The binder covered a mostly helical face of a DUF6894 family protein from Pseudoroseomonas vastitatis, along with the edges of nearby strands and loops. Small and hydrophobic side chains lay in the middle of this surface, with charged ones toward either end. The binder was a 120-residue nanobody, numbered here sequentially along its chain rather than by an antibody scheme. All structures and binding effects below are model predictions, and none is an experimental finding.

Target sequence, possibly a single domain of the protein: MPRFFFDFKDAKLEVRDGEGVDFSSHEEARKEGLATLAGLVRDRMCASHYDPFAMDIRDESGQVFFTATLTLDMRWTDQLSG

Starting nanobody: QVQLQESGGGLVQAGGSLRLSCAASGSFRRILGIGWYRQAPGKQRELVAHSFSVGILNYADSVKGRFTISRDNAKNTVYLQMNSLKPEDTAVYYCNALFLTDSDELENYWGQGTQVTVSS

A model of the two together, with the target as the first chain:
Amino acid sequence: MPRFFFDFKDAKLEVRDGEGVDFSSHEEARKEGLATLAGLVRDRMCASHYDPFAMDIRDESGQVFFTATLTLDMRWTDQLSG
Amino acid sequence: QVQLQESGGGLVQAGGSLRLSCAASGSFRRILGIGWYRQAPGKQRELVAHSFSVGILNYADSVKGRFTISRDNAKNTVYLQMNSLKPEDTAVYYCNALFLTDSDELENYWGQGTQVTVSS
């Protein structure tokens, strides 16, 4: 099975995956990446961490074939925000 | 159905160490991650650490540098090494397994919890 590498980045930290995980295809790796990202969002929102973060998926050739960035922009929309 | 077996809690003096473990078993398509949350009396349950199967680790700021999460993928088991424990770490610690259903939906299971008490 092909091996895929999941790199993570936020404002403070950049982690390059040296180990990798095997999936049957790029599409299966992408699905896992998106599901992982959703779980990570839940964890961070429960901890009140709303800073942007990103995940890249690389294949064995070293090419990034999928990138997802999460940015949450929140504000009150009247006098409370000022 | 996923089952979670937690162990390793107990009473320890401030500055001490404990190691929690959580083993996932049962019927599931794919576990995406296993981690730890904690809940002190009168407080909301909060993240402690989460280890995702794709290698991403997530720690609460309050435990960074003191707690280390690690996993054994062959056993579907996650360990939380807790060092330099403080009275503020006193809580029930819950294992949580995040998984994909056969219809690609995110679900999670919670363990029964294990008490960690840090005396001053």

In the starting model, the binder's CDR2 lay across target F6, F8, T36, G39 and L40. CDR1 met target F23, E32 and A35, while CDR3 reached target K31, A35, A38 and R42. Binder Y37, L47 and H50 gathered around target D43. Every edit was made in the nanobody, and each mutant was built from the best design so far and compared with it.

The first mutant combined N58->E in CDR2 with D104->G and N108->H in CDR3, and was predicted to bind worse. Binder N58 had rested on target L40, D104 had formed a salt bridge with target K31, and N108 had grazed target R42. The mutant could not be placed reliably. Removing the salt bridge or bringing an acid near target D43 might have hurt, but the edits could not be separated.

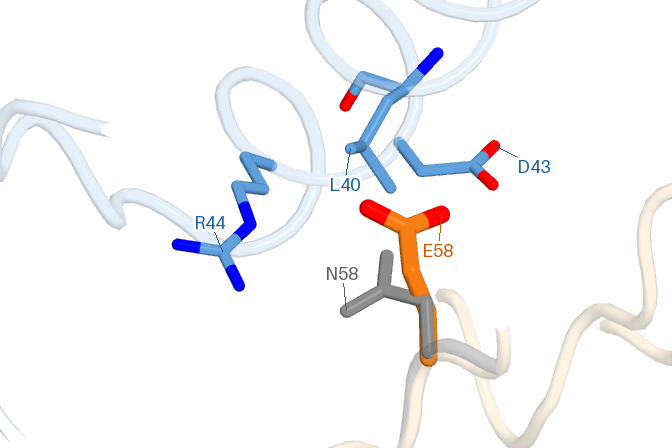
N58->E laid onto the earlier design's pose near target L40, D43 and R44, with the old side chain gray, the new one orange and target residues blue. The close-ups each come from a single predicted structure, whose polar contacts are dashed; the text follows the consensus of the predictions, so the two can differ.

F52->Y in CDR2 was predicted to strengthen binding. The phenylalanine had lain against target T36, G39 and L40. Tyrosine kept that packing, extended it to target D43, and hydrogen-bonded to D43 and the backbone of G39. The hydroxyl probably supplied a polar anchor without disturbing the ring's fit. Binder Y37 also gained contacts with target R42, C46 and the D43 backbone, while H50 lost its hydrogen bond to D43 and L100 left target A35. This mutant became the best design so far.

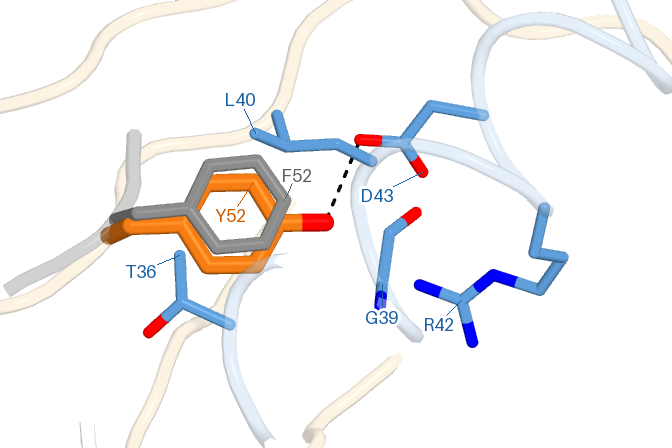
F52->Y beside target T36, G39, L40, R42 and D43.

With L106->Y in CDR3, the nanobody was predicted to bind worse. Leucine and tyrosine both touched target A35, so the larger ring found no new partner. Elsewhere, binder R30 came away from target F23, L32 from target A35 and V54 from target E32. In this background the ring may have unsettled the neighboring loops, and the edit was not kept.

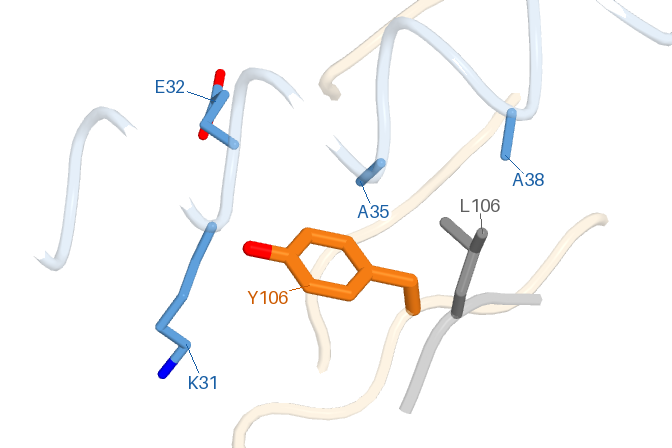
L106->Y with target K31, E32, A35 and A38.

The next mutant, E105->Y in CDR3, was predicted to bind much worse. The glutamate had no consistent partner on the target, yet its replacement left no dependable model of the complex. The contacts did not explain this result.

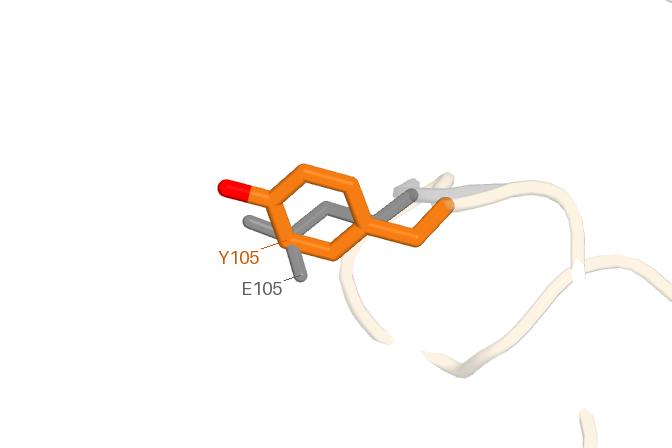
E105->Y, with no target residue close enough to be drawn.

Together, L32->I in CDR1, N58->L in CDR2 and L106->Y were predicted to strengthen binding. Binder position 32 shifted from target E32 and A35 to A35 and T36. N58, by then hydrogen-bonded to target D43, gave way to a leucine lying against target L40, D43 and R44. Y106 stayed on target A35. Binder Y52 added a hydrogen bond to the target L40 backbone and I56 reached target V15, although Y37, L47 and S53 each lost a hydrogen bond.

Broader nonpolar packing was a plausible source of the gain, but no single edit could be credited. Since L106->Y had been unfavorable alone, it was either offset by its companions or better accommodated beside them. All three edits were carried forward in the new best design so far.

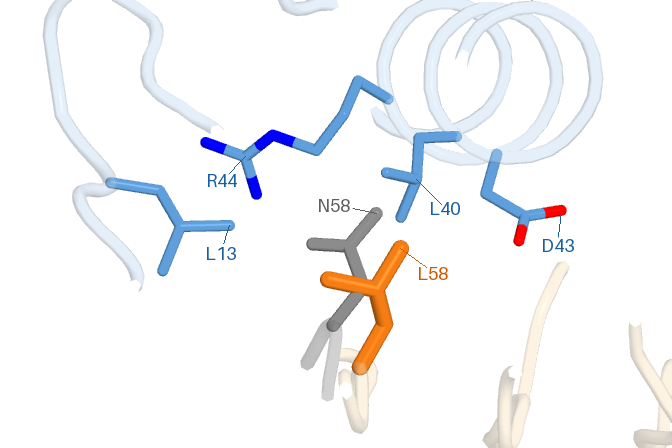
N58->L among target L13, L40, D43 and R44.

A mutant carrying Y52->N, L58->Q and L98->F was predicted to bind far worse. It removed the ring from target T36, G39 and L40 and put an amide where leucine had covered target L40, D43 and R44. It also enlarged a CDR3 residue that had only brushed target A35 and G39. No reliable pose emerged, so the loss of hydrophobic surface in CDR2 remained a tentative explanation.

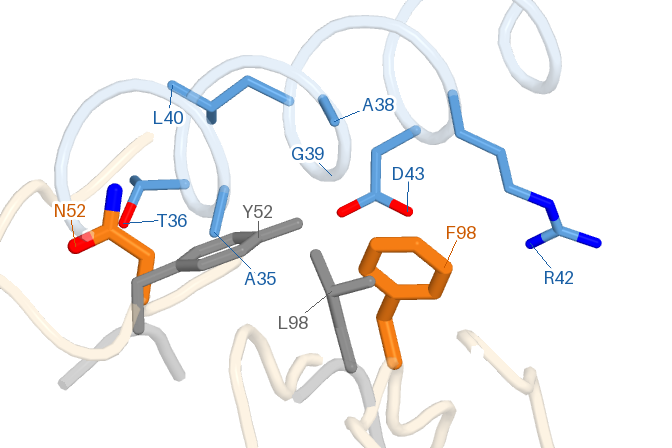
Y52->N and L98->F along target A35, T36, A38, G39, L40, R42 and D43.

R30->V, Y52->I and N96->W were jointly predicted to weaken binding greatly. In CDR1, R30 had leaned on target F23 and paired with target E32. Y52 had hydrogen-bonded around target G39, L40 and D43, and N96 in CDR3 had done so with target R42. The replacements were poorly suited to reproducing these polar interactions, though the mutant's placement was too uncertain to show which loss mattered.

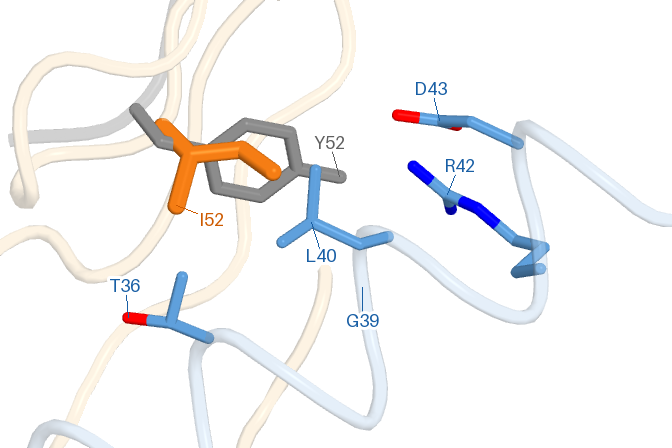
Y52->I laid onto the earlier design's pose beside target T36, G39, L40, R42 and D43.

Predicted binding stayed about the same with R29->S in CDR1. The arginine had formed a salt bridge with target E28 but also sat near the positive charge of target K31. Serine made no lasting contact, while binder N108 picked up a hydrogen bond to target R42. Losing an attraction and a repulsion together may have roughly balanced out. R29 was retained.

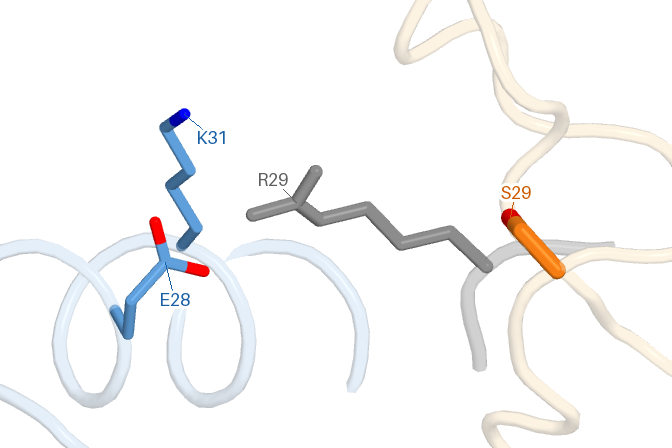
R29->S near target E28 and K31.

On its own, Y52->N was predicted to weaken binding severely. Tyrosine had both covered the target helix from T36 to L40 and hydrogen-bonded to its backbone and to D43. With asparagine, the complex could not be modelled with confidence. A short amide can form hydrogen bonds, but it presumably lacked the reach and flat surface needed here.

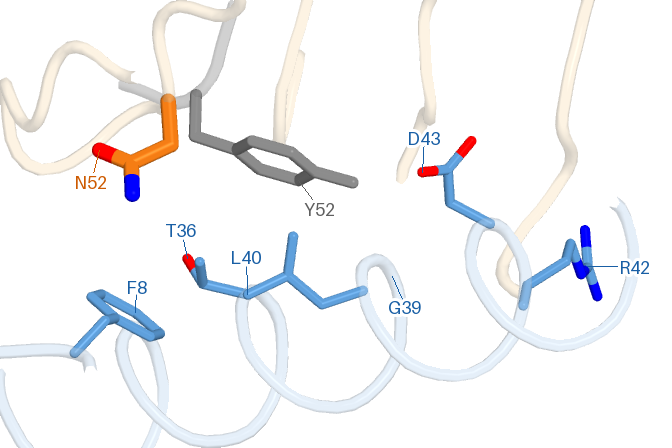
Y52->N with target F8, T36, G39, L40, R42 and D43.

The combination of I32->M, Y52->D and V54->T was predicted to bind much worse. Binder I32 had sat on target A35 and T36, and V54 in CDR2 on target F6, E32 and T36. The new contacts were unknown because the pose was unreliable. Aspartate removed the ring at 52 and may have been repelled by target D43, while threonine added polarity beside target F6. Any of the edits could have contributed.

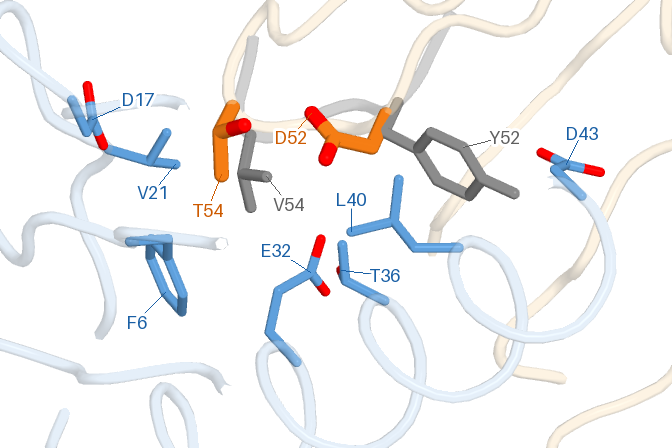
Y52->D and V54->T laid onto the earlier design's pose near target F6, E32, T36, L40 and D43.

A large drop in binding was predicted for Y52->F, L58->R and Y106->M together. Phenylalanine kept the packing on target T36, G39 and L40 but lost the tyrosine's hydrogen bonds. Of the leucine's partners, R58 kept only target L40, and it brought a positive charge close to target R44. M106 touched target A38 as well as A35. Binder I56 moved from target V15 to F8, and Y37 no longer rested on target R42. The missing hydroxyl and the charge repulsion were both plausible costs.

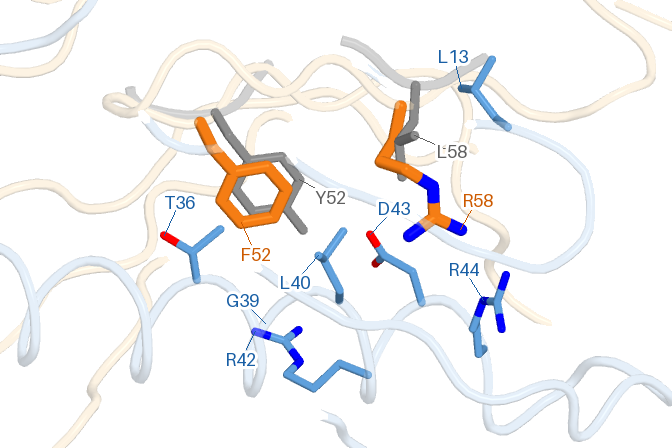
Y52->F and L58->R beside target L13, T36, G39, L40, R42, D43 and R44.

Another mutant, with I32->V, Y52->Q and V54->I, was predicted to bind far worse. It shortened the side chain on target A35 and T36, lengthened the one on target F6, and replaced the ring over target G39 with a flexible amide. No trustworthy pose was obtained. The result fitted a need for the ring at 52, without clearing the other edits.

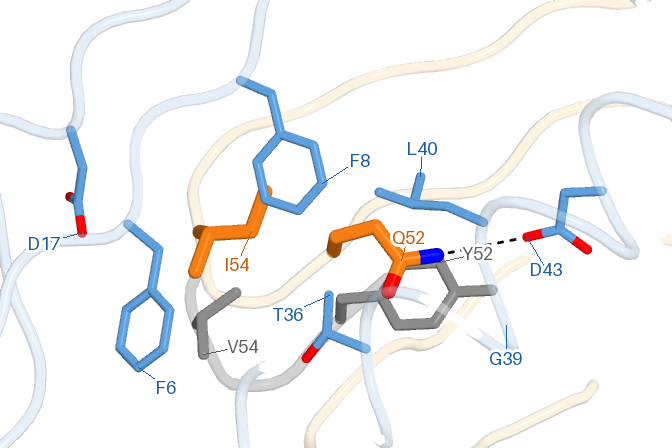
Y52->Q and V54->I near target F6, F8, T36, G39, L40 and D43.

I56->A, L98->R and D104->N were predicted to weaken binding sharply as a group. In CDR2, I56 had packed against target V15 and L40, which alanine would struggle to span. Arginine put a long, charged side chain where L98 had skimmed target A35 and G39, and asparagine removed the charge paired with target K31. With no dependable pose, these possible costs could not be told apart.

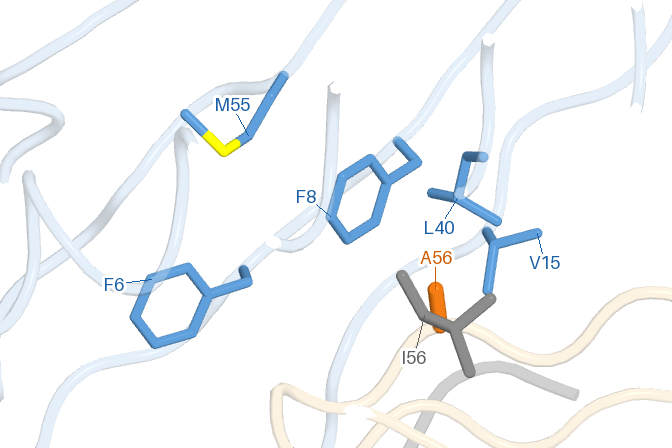
I56->A among target F6, F8, V15, L40 and M55.

The single edit V54->S was predicted to make binding much weaker. Valine had packed on target F6, E32 and T36, whereas serine kept only F6 and T36. Binder R29 lost its salt bridge to target E28, Y37 its packing on target R42, and Y52 its hydrogen bond to the target L40 backbone. New hydrogen bonds from binder S53 to target E32 and from N108 to target R42 evidently did not compensate. A small polar side chain probably filled this partly hydrophobic spot poorly.

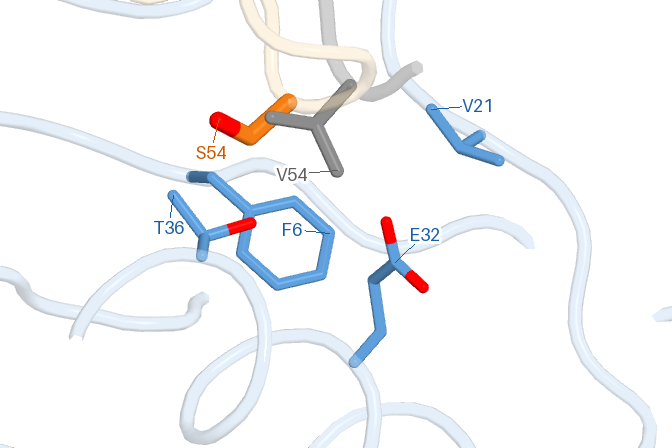
V54->S beside target F6, V21, E32 and T36.

With I32->M, H50->Y and D104->E, the nanobody was predicted to bind far worse. Methionine touched target E32 in place of A35 and T36. Y50 in CDR2 kept the histidine's packing on target D43 and added a hydrogen bond to target R42. E104 kept the aspartate's charge but not its salt bridge to target K31, suggesting that length mattered too. Binder R30 stopped packing on target E32, while S53, I56 and N108 gained contacts. The loss could not be assigned to one edit.

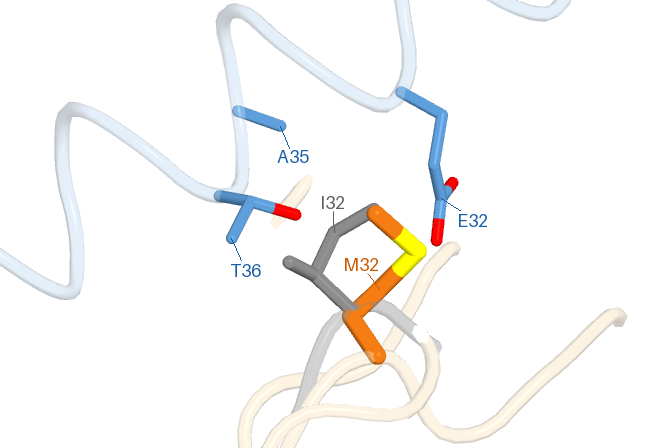
I32->M with target E32, A35 and T36.

R30->I alone was predicted to weaken binding greatly. Arginine had packed against target F23 and E32 and formed a salt bridge with E32. Isoleucine kept only the packing on E32, and binder V54 lost touch with that residue, although S53 and N108 gained hydrogen bonds. Arginine's long stem and charged tip appeared to suit an aromatic ring and an acid lying side by side.

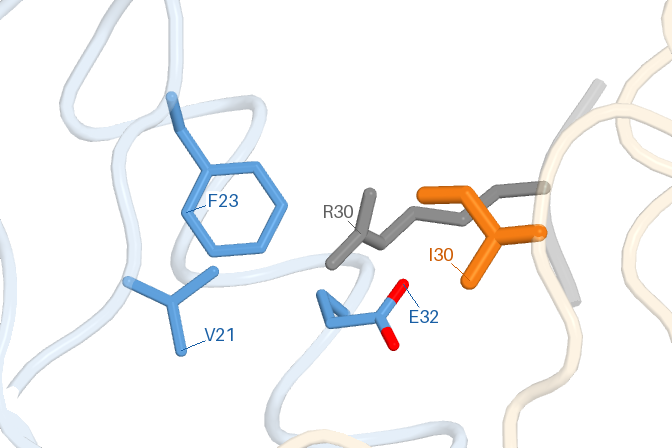
R30->I beside target V21, F23 and E32.

The mutant with V54->I, L98->F and Y106->D was predicted to bind worse. Isoleucine touched the same target residues as valine: F6, E32 and T36. F98 settled on target G39 and R42, where leucine had made only glancing contact with A35 and G39. D106 gave up the tyrosine's packing on target A35 and scarcely reached A38. Binder L58 left target R44, and S53 hydrogen-bonded to target E32. An acid probably suited the alanine patch poorly, though that edit was not tested alone.

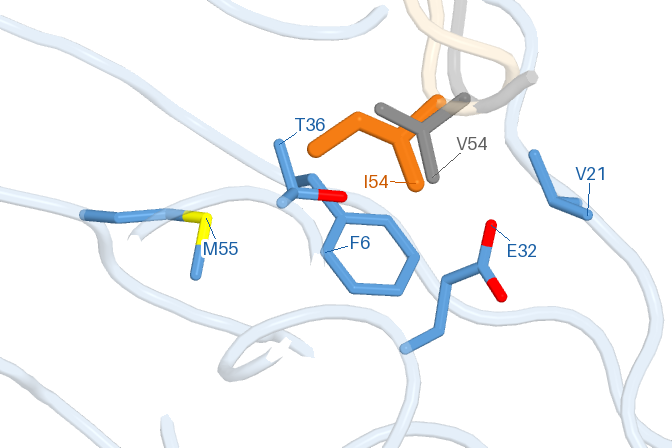
V54->I among target F6, V21, E32, T36 and M55.

Y52->F, V54->I and L58->I, all in CDR2, were predicted to weaken binding by a wide margin. F52 again kept the ring's packing without its hydrogen bonds, and I54 kept the valine's partners. I58 held target L40 but not D43 or R44, perhaps because isoleucine branches closer to the backbone than leucine. Binder I56 lost target V15, while H50 regained its hydrogen bond to target D43. Chemically similar replacements had thus thinned the interface.

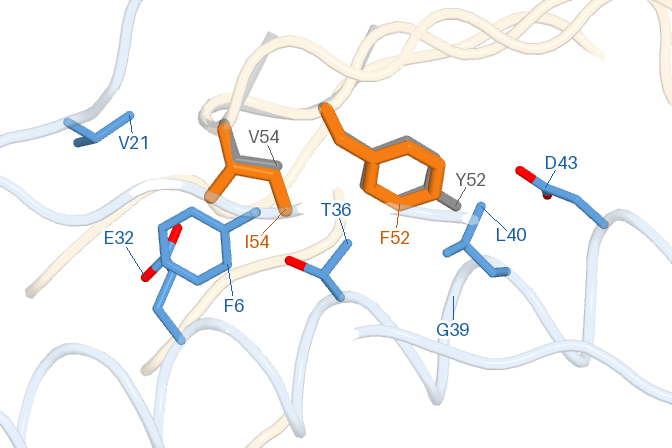
Y52->F and V54->I near target F6, E32, T36, G39, L40 and D43.

D102->E in CDR3 was predicted to strengthen binding. Neither acid made steady contact with the target. Elsewhere, binder H50 hydrogen-bonded to target D43 and L98 packed on target R42. A shift in the loop may have been responsible, but the contacts gave no direct explanation. The edit was kept.

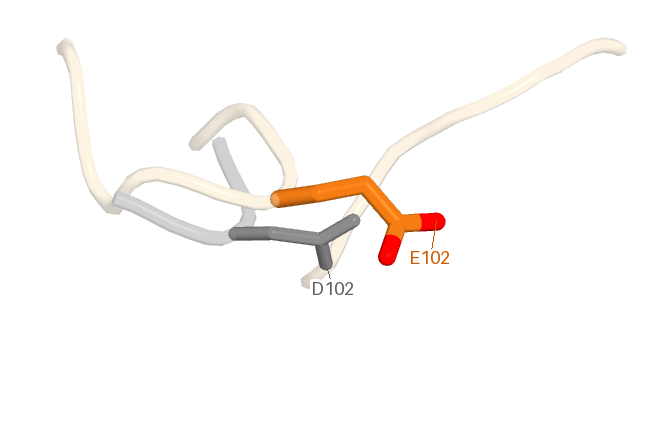
D102->E, with no target residue near enough to be drawn.

That mutant was the best design overall, carrying L32->I, F52->Y, N58->L, D102->E and L106->Y. It was predicted to bind far better than the starting nanobody, and its interface was modelled with confidence. In this model, binder Y106 packed on target A35 and A38 and hydrogen-bonded to the backbone of A35 and G39.

Final nanobody: QVQLQESGGGLVQAGGSLRLSCAASGSFRRIIGIGWYRQAPGKQRELVAHSYSVGILLYADSVKGRFTISRDNAKNTVYLQMNSLKPEDTAVYYCNALFLTESDEYENYWGQGTQVTVSS

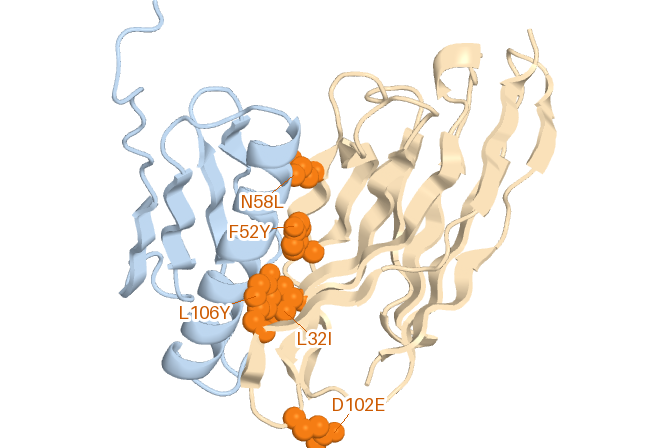
The whole final complex, with the target pale blue, the binder pale orange and side chains that differ from the start shown as orange spheres.

Against this target, the predictions most clearly favored tyrosine at binder position 52, its ring over target T36, G39 and L40 and its hydroxyl bonding to the backbone and D43. Single edits also supported arginine at 30, facing target F23 and E32, and a compact hydrophobic residue such as valine at 54, against target F6.

Support for other positions came from combined edits or modelled contacts and was less certain. It favored isoleucine at 32 on target A35, isoleucine at 56 on target V15 and L40, leucine at 58 across target L40, D43 and R44, and aspartate at 104 opposite target K31. Binder Y37, H50 and N96 supplied polar partners for target D43 and R42. Tyrosine at 106 was favored only in company with I32 and L58, and the preference for glutamate at 102 and 105 went unexplained.

The predictions argued against removing the ring or hydroxyl at 52, shortening 30 to an uncharged side chain, or making 54 small and polar. More tentatively, they disfavored charge at 58 and an acid at 106. Overall, they favored close nonpolar packing over the middle of the helix, held by hydrogen bonds and well-placed opposite charges toward its ends.